# Mutating an antibody Fv against the cation-independent mannose-6-phosphate receptor

The target was a domain of the bovine cation-independent mannose-6-phosphate receptor (UniProt P08169).

Target sequence: LLCGVSDGKQRFDLSALARHSELEQNWEAVDGSQREAEKKHFFINICHRVLQTGQARGCPEDAAVCAVDKNGSKNLGRFISSPTREKGNIQLSYSDGDECGGGQKIITNITLMCKPGDLESAPVLTTSRADGCFYEFEWRTAAACVL

Starting Fv, numbered sequentially along each chain: VH: QVQLVQSGAEVKKPGASVKVSCKAFGYTFTDYYLHWVRQAPGQGLEWVGWINPNSGRTNYAQKFKGRVTMTRDTSISTAYMELSRLRSDDTAVYYCARDEGYSYGFFDYWGQGTMVTVSS VL: DIQMTQSPSSVSASVGDRVTIACRASQSISSYLNWYQQRPGKAPQLLIYAASSLQSGVPSRFSGSGSGTDFTLTINSLQPEDFATYYCQQSYRIPYTFGGGTKLEIK

This is the structural model for those sequences.
Amino acid sequence: LLCGVSDGKQRFDLSALARHSELEQNWEAVDGSQREAEKKHFFINICHRVLQTGQARGCPEDAAVCAVDKNGSKNLGRFISSPTREKGNIQLSYSDGDECGGGQKIITNITLMCKPGDLESAPVLTTSRADGCFYEFEWRTAAACVL
Amino acid sequence: QVQLVQSGAEVKKPGASVKVSCKAFGYTFTDYYLHWVRQAPGQGLEWVGWINPNSGRTNYAQKFKGRVTMTRDTSISTAYMELSRLRSDDTAVYYCARDEGYSYGFFDYWGQGTMVTVSS
Amino acid sequence: DIQMTQSPSSVSASVGDRVTIACRASQSISSYLNWYQQRPGKAPQLLIYAASSLQSGVPSRFSGSGSGTDFTLTINSLQPEDFATYYCQQSYRIPYTFGGGTKLEIK
């Protein structure tokens, strides 16, 4: 698996966002919508499983995105596909998460958008499908800019 | 034997700042959110905000935004709350409290409290 | 903000009595309602979380019920050590808010 993508003219590398060491921290997101009935925290890694540290200790070992609430933790997808170019952005699709009904497994997409000079931003939840099977995040970051 | 131990009482004049510490014992400091809650003399409880000790991220109640800063030092398992531009209605006991789990919002262990008195 | 209204503000009762304390939220908070006991000069202690779940070490004479906007804390067979102030607190969304408290005095 690669932590980058090339379209033949341009190269992109997301490895600056990857967290590998217990001395580092997972990326975090919170629900930014009006869906207050379920309080969820999202722990996110890039091109790597979430670190089993801090408040993510209960996360499934192979999750690349993990949702945590009072009922426990869920695998929202694994890093089993390389990033792709999508409409001028970079898409990272994490799949094969936990079961979510009807024989489906949870999928999470992260759309990374170039924002020169900003490596301190965070992913933002933009979609949480009502059936619990699909999540979408957007992330404006310098790591998504062409090399 | 979870324990939260806070710094001692403070007396301040209006306009000053105060920094209260909360040292954690008996558990992995970075596994639980810490909250700050205050109680004016003879009054009820008021939530000030939380800090995620793992990331350092914070969230403050609106009435305190701009005057409160919550920080932590993971090397000594200690959280801090600093409140600036103090006024007499900031007189209260300030508690740190551990969130059981990942920001679930119920506080299973509390510090002993730190009295902050603001008087001219 | 979600306002929490607690009643009564105080109650006097005898050892052995049954006491009920009410808490109402200004909007639905599902079951995200917690109860604390605070003895004079001490920090609050968690009694009940998620409306009805008893915290470890809390005597079974304490119970909680309710969902949505209306909640109750019940103390069966009141004991001398139950003299304290009781607070409800919503954990549905920030800012987390507390009821005004109910002072329980042993007659």

All structures and binding outcomes described here were predicted by computation, and none was measured.

## Mutant 1: VH R57G + VH Y104W

VH R57G + VH Y104W ranked as poorly as the starting Fv, which remained the parent sequence. The mutations removed a long, positive side chain from CDR-H2 and enlarged an aromatic ring in CDR-H3. Neither Fv could be placed reliably on the target, so there were no trustworthy contacts to compare.

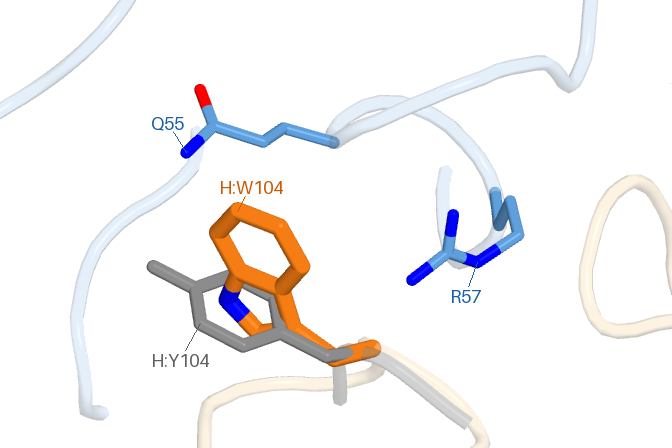
VH Y104W near target Q55 and R57, with the parent overlaid on the mutant's pose, the old side chain in gray, the new one in orange and target residues in blue. Dashes in these pictures mark polar contacts in a single prediction; a bond that most other predictions lack is treated as absent in the text.

## Mutant 2: VH R57G + VL S30R

The ranking did not move with VH R57G + VL S30R. This pair took a positive charge out of CDR-H2 and put one into CDR-L1, in place of a small serine. The binding position stayed uncertain, and neither mutation was kept.

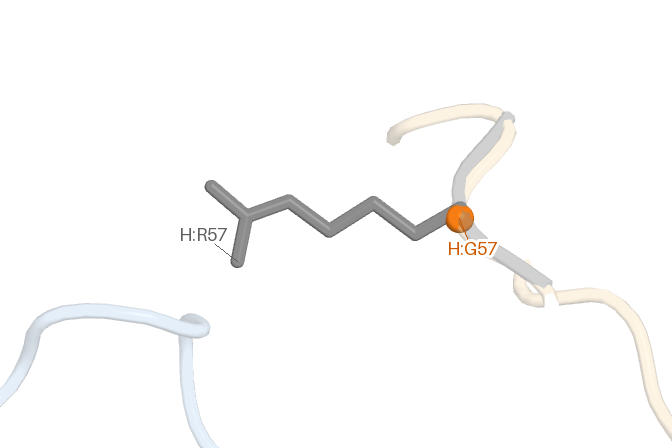
VH R57G, with the parent overlaid on the mutant's pose and no target residue near enough to draw.

## Mutant 3: VH D31G + VH R57G + VH Y104E

VH D31G + VH R57G + VH Y104E came out level with the parent sequence in the prediction. Glycines replaced charged residues in CDR-H1 and CDR-H2, while an acid replaced a CDR-H3 ring. No credible complex emerged, and the mutant was set aside.

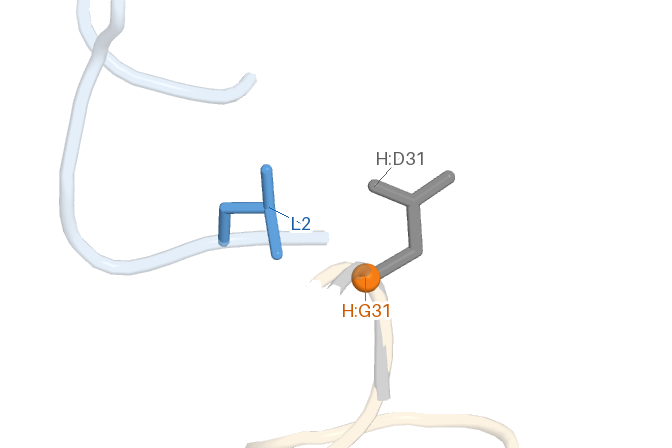
VH D31G near target L2, with the parent superimposed on the mutant's pose.

## Mutant 4: VH R57G + VL Y32W

VH R57G + VL Y32W brought neither a predicted gain nor a loss. Tryptophan offered CDR-L1 a broader ring at the cost of the tyrosine hydroxyl, but the Fv still had no well-defined site on the target. The starting Fv remained the parent sequence.

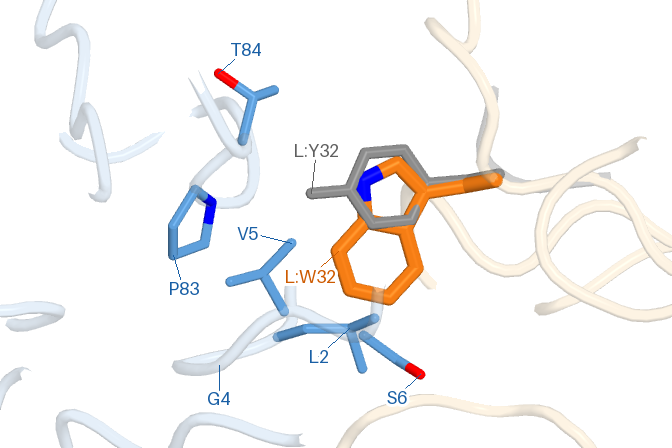
VL Y32W with target L2, G4, V5, S6, P83 and T84, the parent overlaid on the mutant's pose.

## Mutant 5: VH R57G + VH N59K

VH R57G + VH N59K ranked far higher and became the parent sequence. The Fv now took up a well-defined position, yet neither mutated CDR-H2 residue made a consistent contact with the target, so direct contacts did not explain the gain.

VH R57G had appeared in every earlier mutant without lifting the ranking, which pointed toward the lysine or the combination. A positive charge at VH 59 may have been attracted to nearby target E61 without forming a lasting salt bridge.

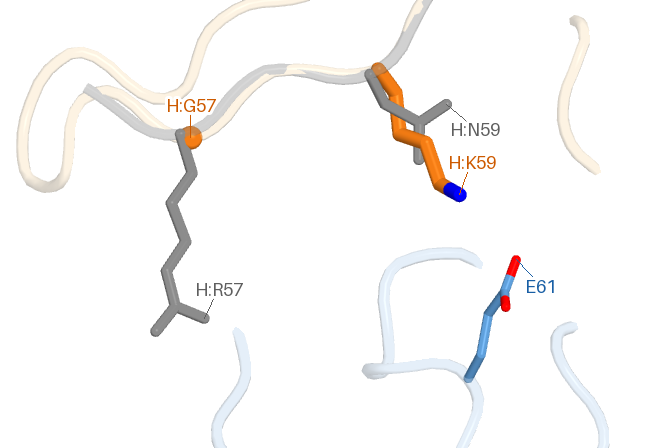
VH R57G + VH N59K near target E61, with the parent superimposed on the mutant's pose.

## Mutant 6: VH Y102K + VL Y92E

Predicted binding was far weaker with VH Y102K + VL Y92E, and the pair was discarded. In the parent sequence, VH Y102 in CDR-H3 had rested against target D69 and K70. VL Y92 in CDR-L3 had lain over target T53 and G54, hydrogen-bonded to the backbone of target E22, and bonded through its own backbone to that of G54.

The mutant had no dependable pose. A lysine near target D69 might look attractive, but flexible, charged side chains probably could not replace the flat packing surfaces of the tyrosines. Because both changed together, the loss could not be assigned to either.

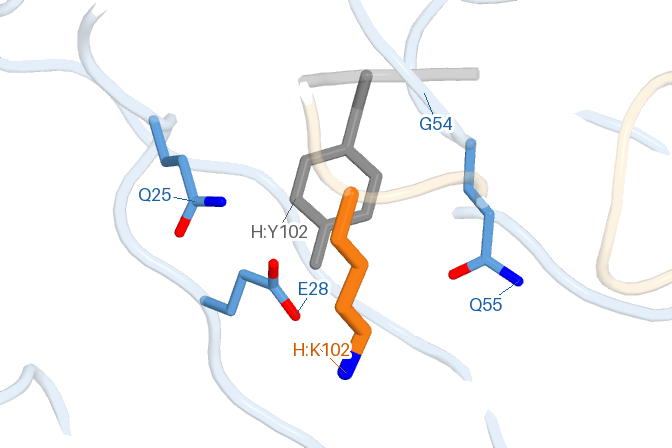
VH Y102K with target Q25, E28, G54 and Q55, the parent overlaid on the mutant's pose.

## Mutant 7: VH K59N

The reversion VH K59N ranked far worse, so the lysine stayed. Although VH K59 had held no persistent contact, restoring the shorter, neutral asparagine left the complex undefined.

This mutant differed from the starting Fv only by VH R57G. It showed that the glycine alone was insufficient and that the lysine mattered in this background, possibly through longer-range electrostatic attraction.

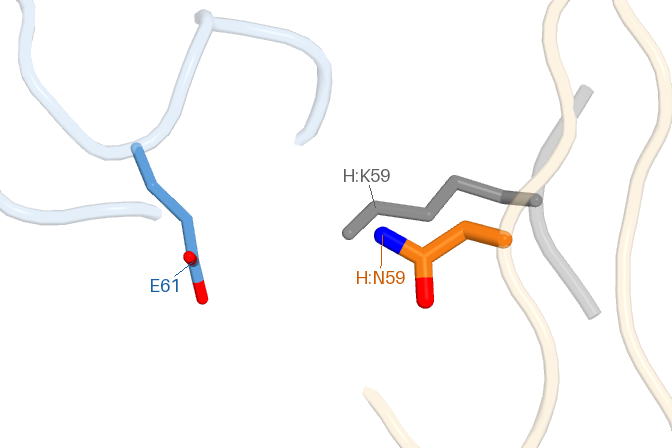
VH K59N beside target E61.

## Mutant 8: VH K59R + VH D99E

VH K59R + VH D99E came out ahead in the prediction, and both mutations entered the parent sequence. Neither old residue had engaged the target consistently. Now VH R59 hydrogen-bonded to the backbone of target G58 and C59, and VH E99 in CDR-H3 formed a salt bridge with target R57. Meanwhile, VH Y102 lost its packing against target D69 and K70.

Both mutations preserved charge while changing geometry. Arginine offers more hydrogen-bond donors than lysine, and glutamate reaches one methylene farther than aspartate. Either feature, or both, could have produced the gain.

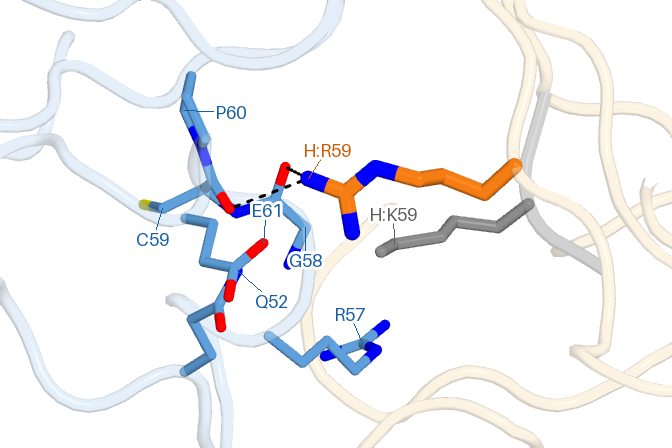
VH K59R with target Q52, R57, G58, C59, P60 and E61.

## Mutant 9: VH R59N + VH E99D + VH G101P

VH R59N + VH E99D + VH G101P ranked lower and was not carried forward. VH N59 gave up the arginine's bonds to the backbone of target G58 and C59, although VH D99 kept the salt bridge with target R57. In CDR-H3, where VH G101 had made no regular contact, proline settled against target K70 and G72. Neighboring VH Y102 regained packing on target D69 but lost a backbone hydrogen bond to target R57.

The lost hydrogen bonds may have outweighed the new packing. Still, this sequence was mutant 7 plus the proline, and it had a defined pose where mutant 7 had none. That suggested some value in filling or stiffening VH 101.

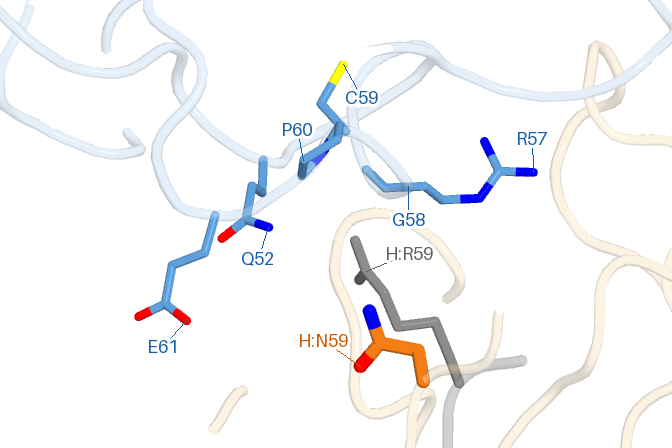
VH R59N with target Q52, R57, G58, C59, P60 and E61.

## Mutant 10: VH R59N + VH E99D + VL S30Y

A large predicted loss followed VH R59N + VH E99D + VL S30Y, and the parent sequence stood. The VH reversions removed the arginine that had bonded to the target backbone and shortened the acid that had paired with target R57. VL S30 had had no stable partner, and the mutant's placement was too uncertain to show what tyrosine did there. The added ring evidently did not rescue the weak background of mutant 7.

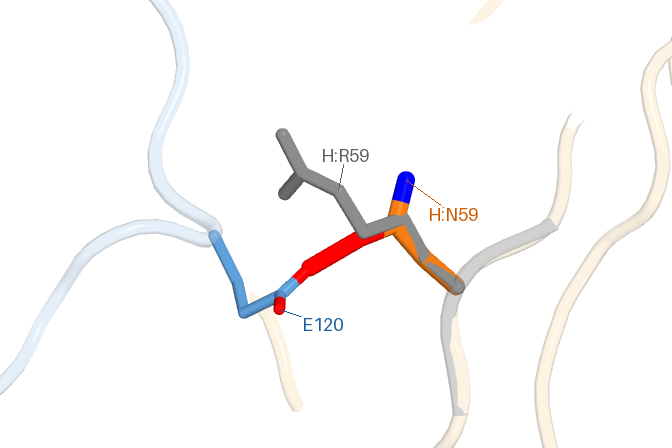
VH R59N near target E120, with the parent overlaid on the mutant's pose.

## Mutant 11: VH R59N + VH E99D + VL Y96W

VH R59N + VH E99D + VL Y96W fell far behind in the prediction and was dropped. VL Y96 in CDR-L3 had both packed against target R57 and hydrogen-bonded to it, whereas the mutant gave no reliable complex. Tryptophan is bulkier and lacks the hydroxyl, so it may have fitted poorly beside that arginine. However, the two VH reversions could have accounted for the loss by themselves.

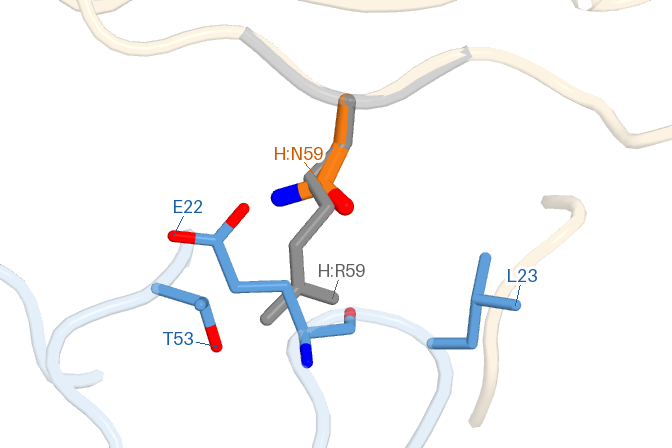
VH R59N with target E22, L23 and T53, the parent superimposed on the mutant's pose.

## Mutant 12: VH R59N + VH E99D + VL Q27R

With VH R59N + VH E99D + VL Q27R, the Fv ranked far lower, leaving the parent sequence unchanged. VL Q27 in CDR-L1 had only grazed target E22. An arginine could in principle have paired with that acid, but no settled pose supported the idea. Any attraction it offered did not make up for the VH reversions.

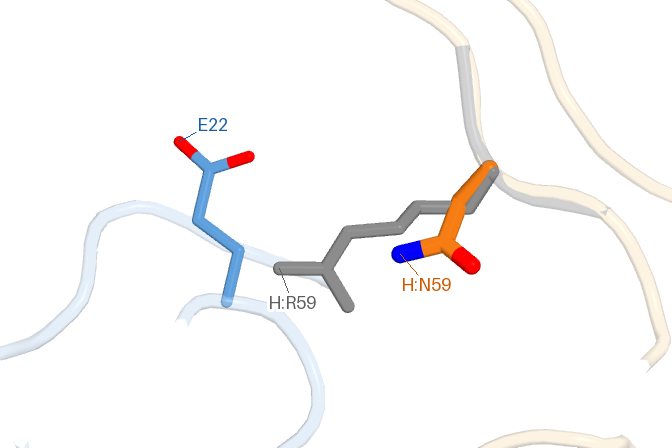
VH R59N near target E22, with the parent overlaid on the mutant's pose.

## Mutant 13: VH Y33W + VH R59N + VH E99D

VH Y33W + VH R59N + VH E99D gave much weaker predicted binding and was also discarded. VH Y33 in CDR-H1 had leaned on target G72, but the mutant could not be positioned with any certainty. As in mutants 10 to 12, the reversions obscured the effect of the accompanying mutation, so the result did not establish that the larger ring was itself harmful.

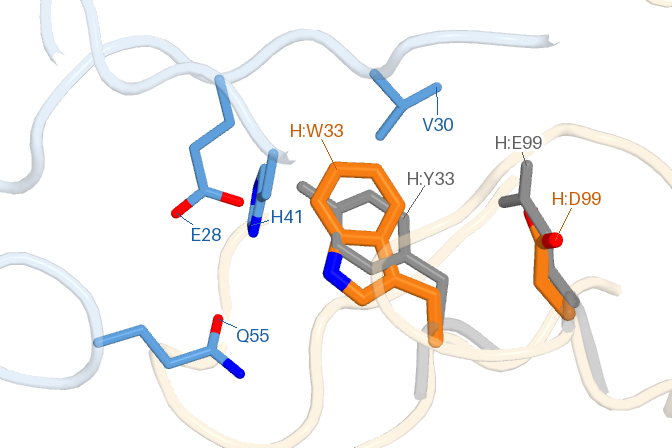
VH Y33W + VH E99D with target E28, V30, H41 and Q55, the parent superimposed on the mutant's pose.

## Mutant 14: VH R59N + VH E100D + VH G101W

VH R59N + VH E100D + VH G101W produced a large predicted gain and became the parent sequence. Where glycine had offered no side chain, VH W101 packed against target H41, V68, D69 and K70. VH N59 lost the arginine's backbone bonds, and VH 100 had no lasting contact as either acid. Unlike mutants 9 to 13, this one retained VH E99.

Nearby contacts shifted too. VH N52 moved its hydrogen bond from the backbone of target N71 to that of K70, while VH N54 bonded to the same K70 backbone and packed against N71. VH Y33 left target G72, and VH Y102 lost its backbone bond to target R57.

The tryptophan was the likeliest source of the gain, since its broad ring suits a surface made of histidine, valine and the aliphatic part of lysine. No mutant isolated it, however, and VH D100 might have helped shape the loop.

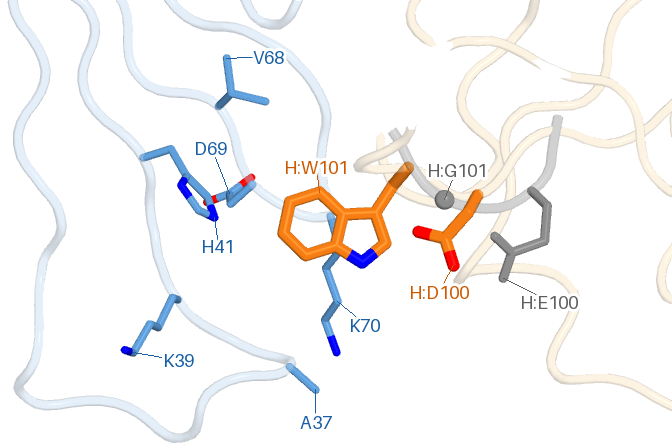
VH G101W + VH E100D with target A37, K39, H41, V68, D69 and K70.

## Mutant 15: VL S30Y

On its own, VL S30Y ranked worse than the parent sequence and was not kept. The serine had had no regular partner, whereas the tyrosine hydrogen-bonded to the backbone of target E22 and L23 and packed against target Q25. VL Y92 also gained a hydrogen bond to target T53.

In exchange, VL Q27 went from hydrogen-bonding with target E22 to simply resting against it. VH N54 traded its bond to the target K70 backbone and its packing on N71 for a hydrogen bond to N71. The bulky ring may have nudged the whole Fv, gaining local contacts at the expense of the overall fit.

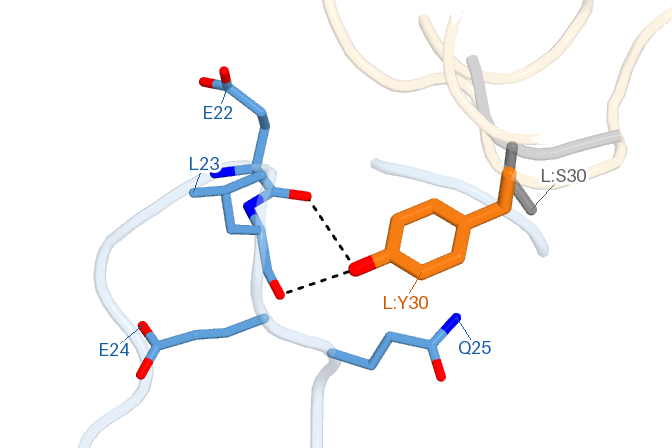
VL S30Y with target E22, L23, E24 and Q25.

## The resulting Fv: VH R57G + VH D99E + VH E100D + VH G101W

Mutant 14 was the best design overall, ranking far higher than the starting Fv with a confidently predicted interface. VH 59 had returned to its original asparagine, and VL was unchanged.

Final sequence: VH: QVQLVQSGAEVKKPGASVKVSCKAFGYTFTDYYLHWVRQAPGQGLEWVGWINPNSGGTNYAQKFKGRVTMTRDTSISTAYMELSRLRSDDTAVYYCAREDWYSYGFFDYWGQGTMVTVSS VL: DIQMTQSPSSVSASVGDRVTIACRASQSISSYLNWYQQRPGKAPQLLIYAASSLQSGVPSRFSGSGSGTDFTLTINSLQPEDFATYYCQQSYRIPYTFGGGTKLEIK

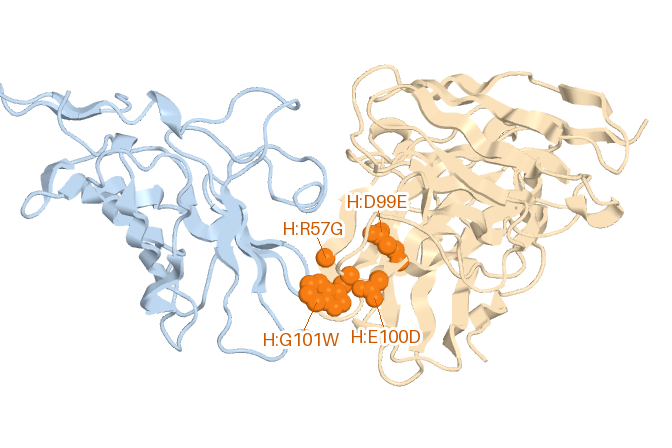
The whole final complex, with the target in pale blue, the Fv in pale orange and side chains that differ from the start as orange spheres.

## What this target wants from a binder

The predictions favored a binder that surrounded target R57 with an acid and packing side chains. VH E99 supplied the salt bridge, VL I94 and VL Y96 packed against the arginine, and VL Y96, VL S91 and VH S103 added hydrogen bonds. Aspartate at VH 99 could also form the bridge, but the highest-ranked designs carried glutamate.

On either side, they favored aromatic rings. VH W101 covered the patch formed by target H41, V68, D69 and K70, with VH Y102 against target H41 and Q55. VL Y32, VL Y92 and VH W50 lay along the target loop from T53 to G58, whose glycines leave room for flat side chains. Polar residues held the edges: VH N52, N54 and S55 bonded to the backbone at target K70 and N71, while VL Q27 and the positive VL R93 engaged target E22.

Lysine or arginine at VH 59 was favored while VH 101 was glycine, but the best design did without either. The predictions argued against combining VH N59, D99 and G101, against swapping VH Y102 and VL Y92 together for charged residues, and against a bulky tyrosine at VL 30, even though it made new contacts.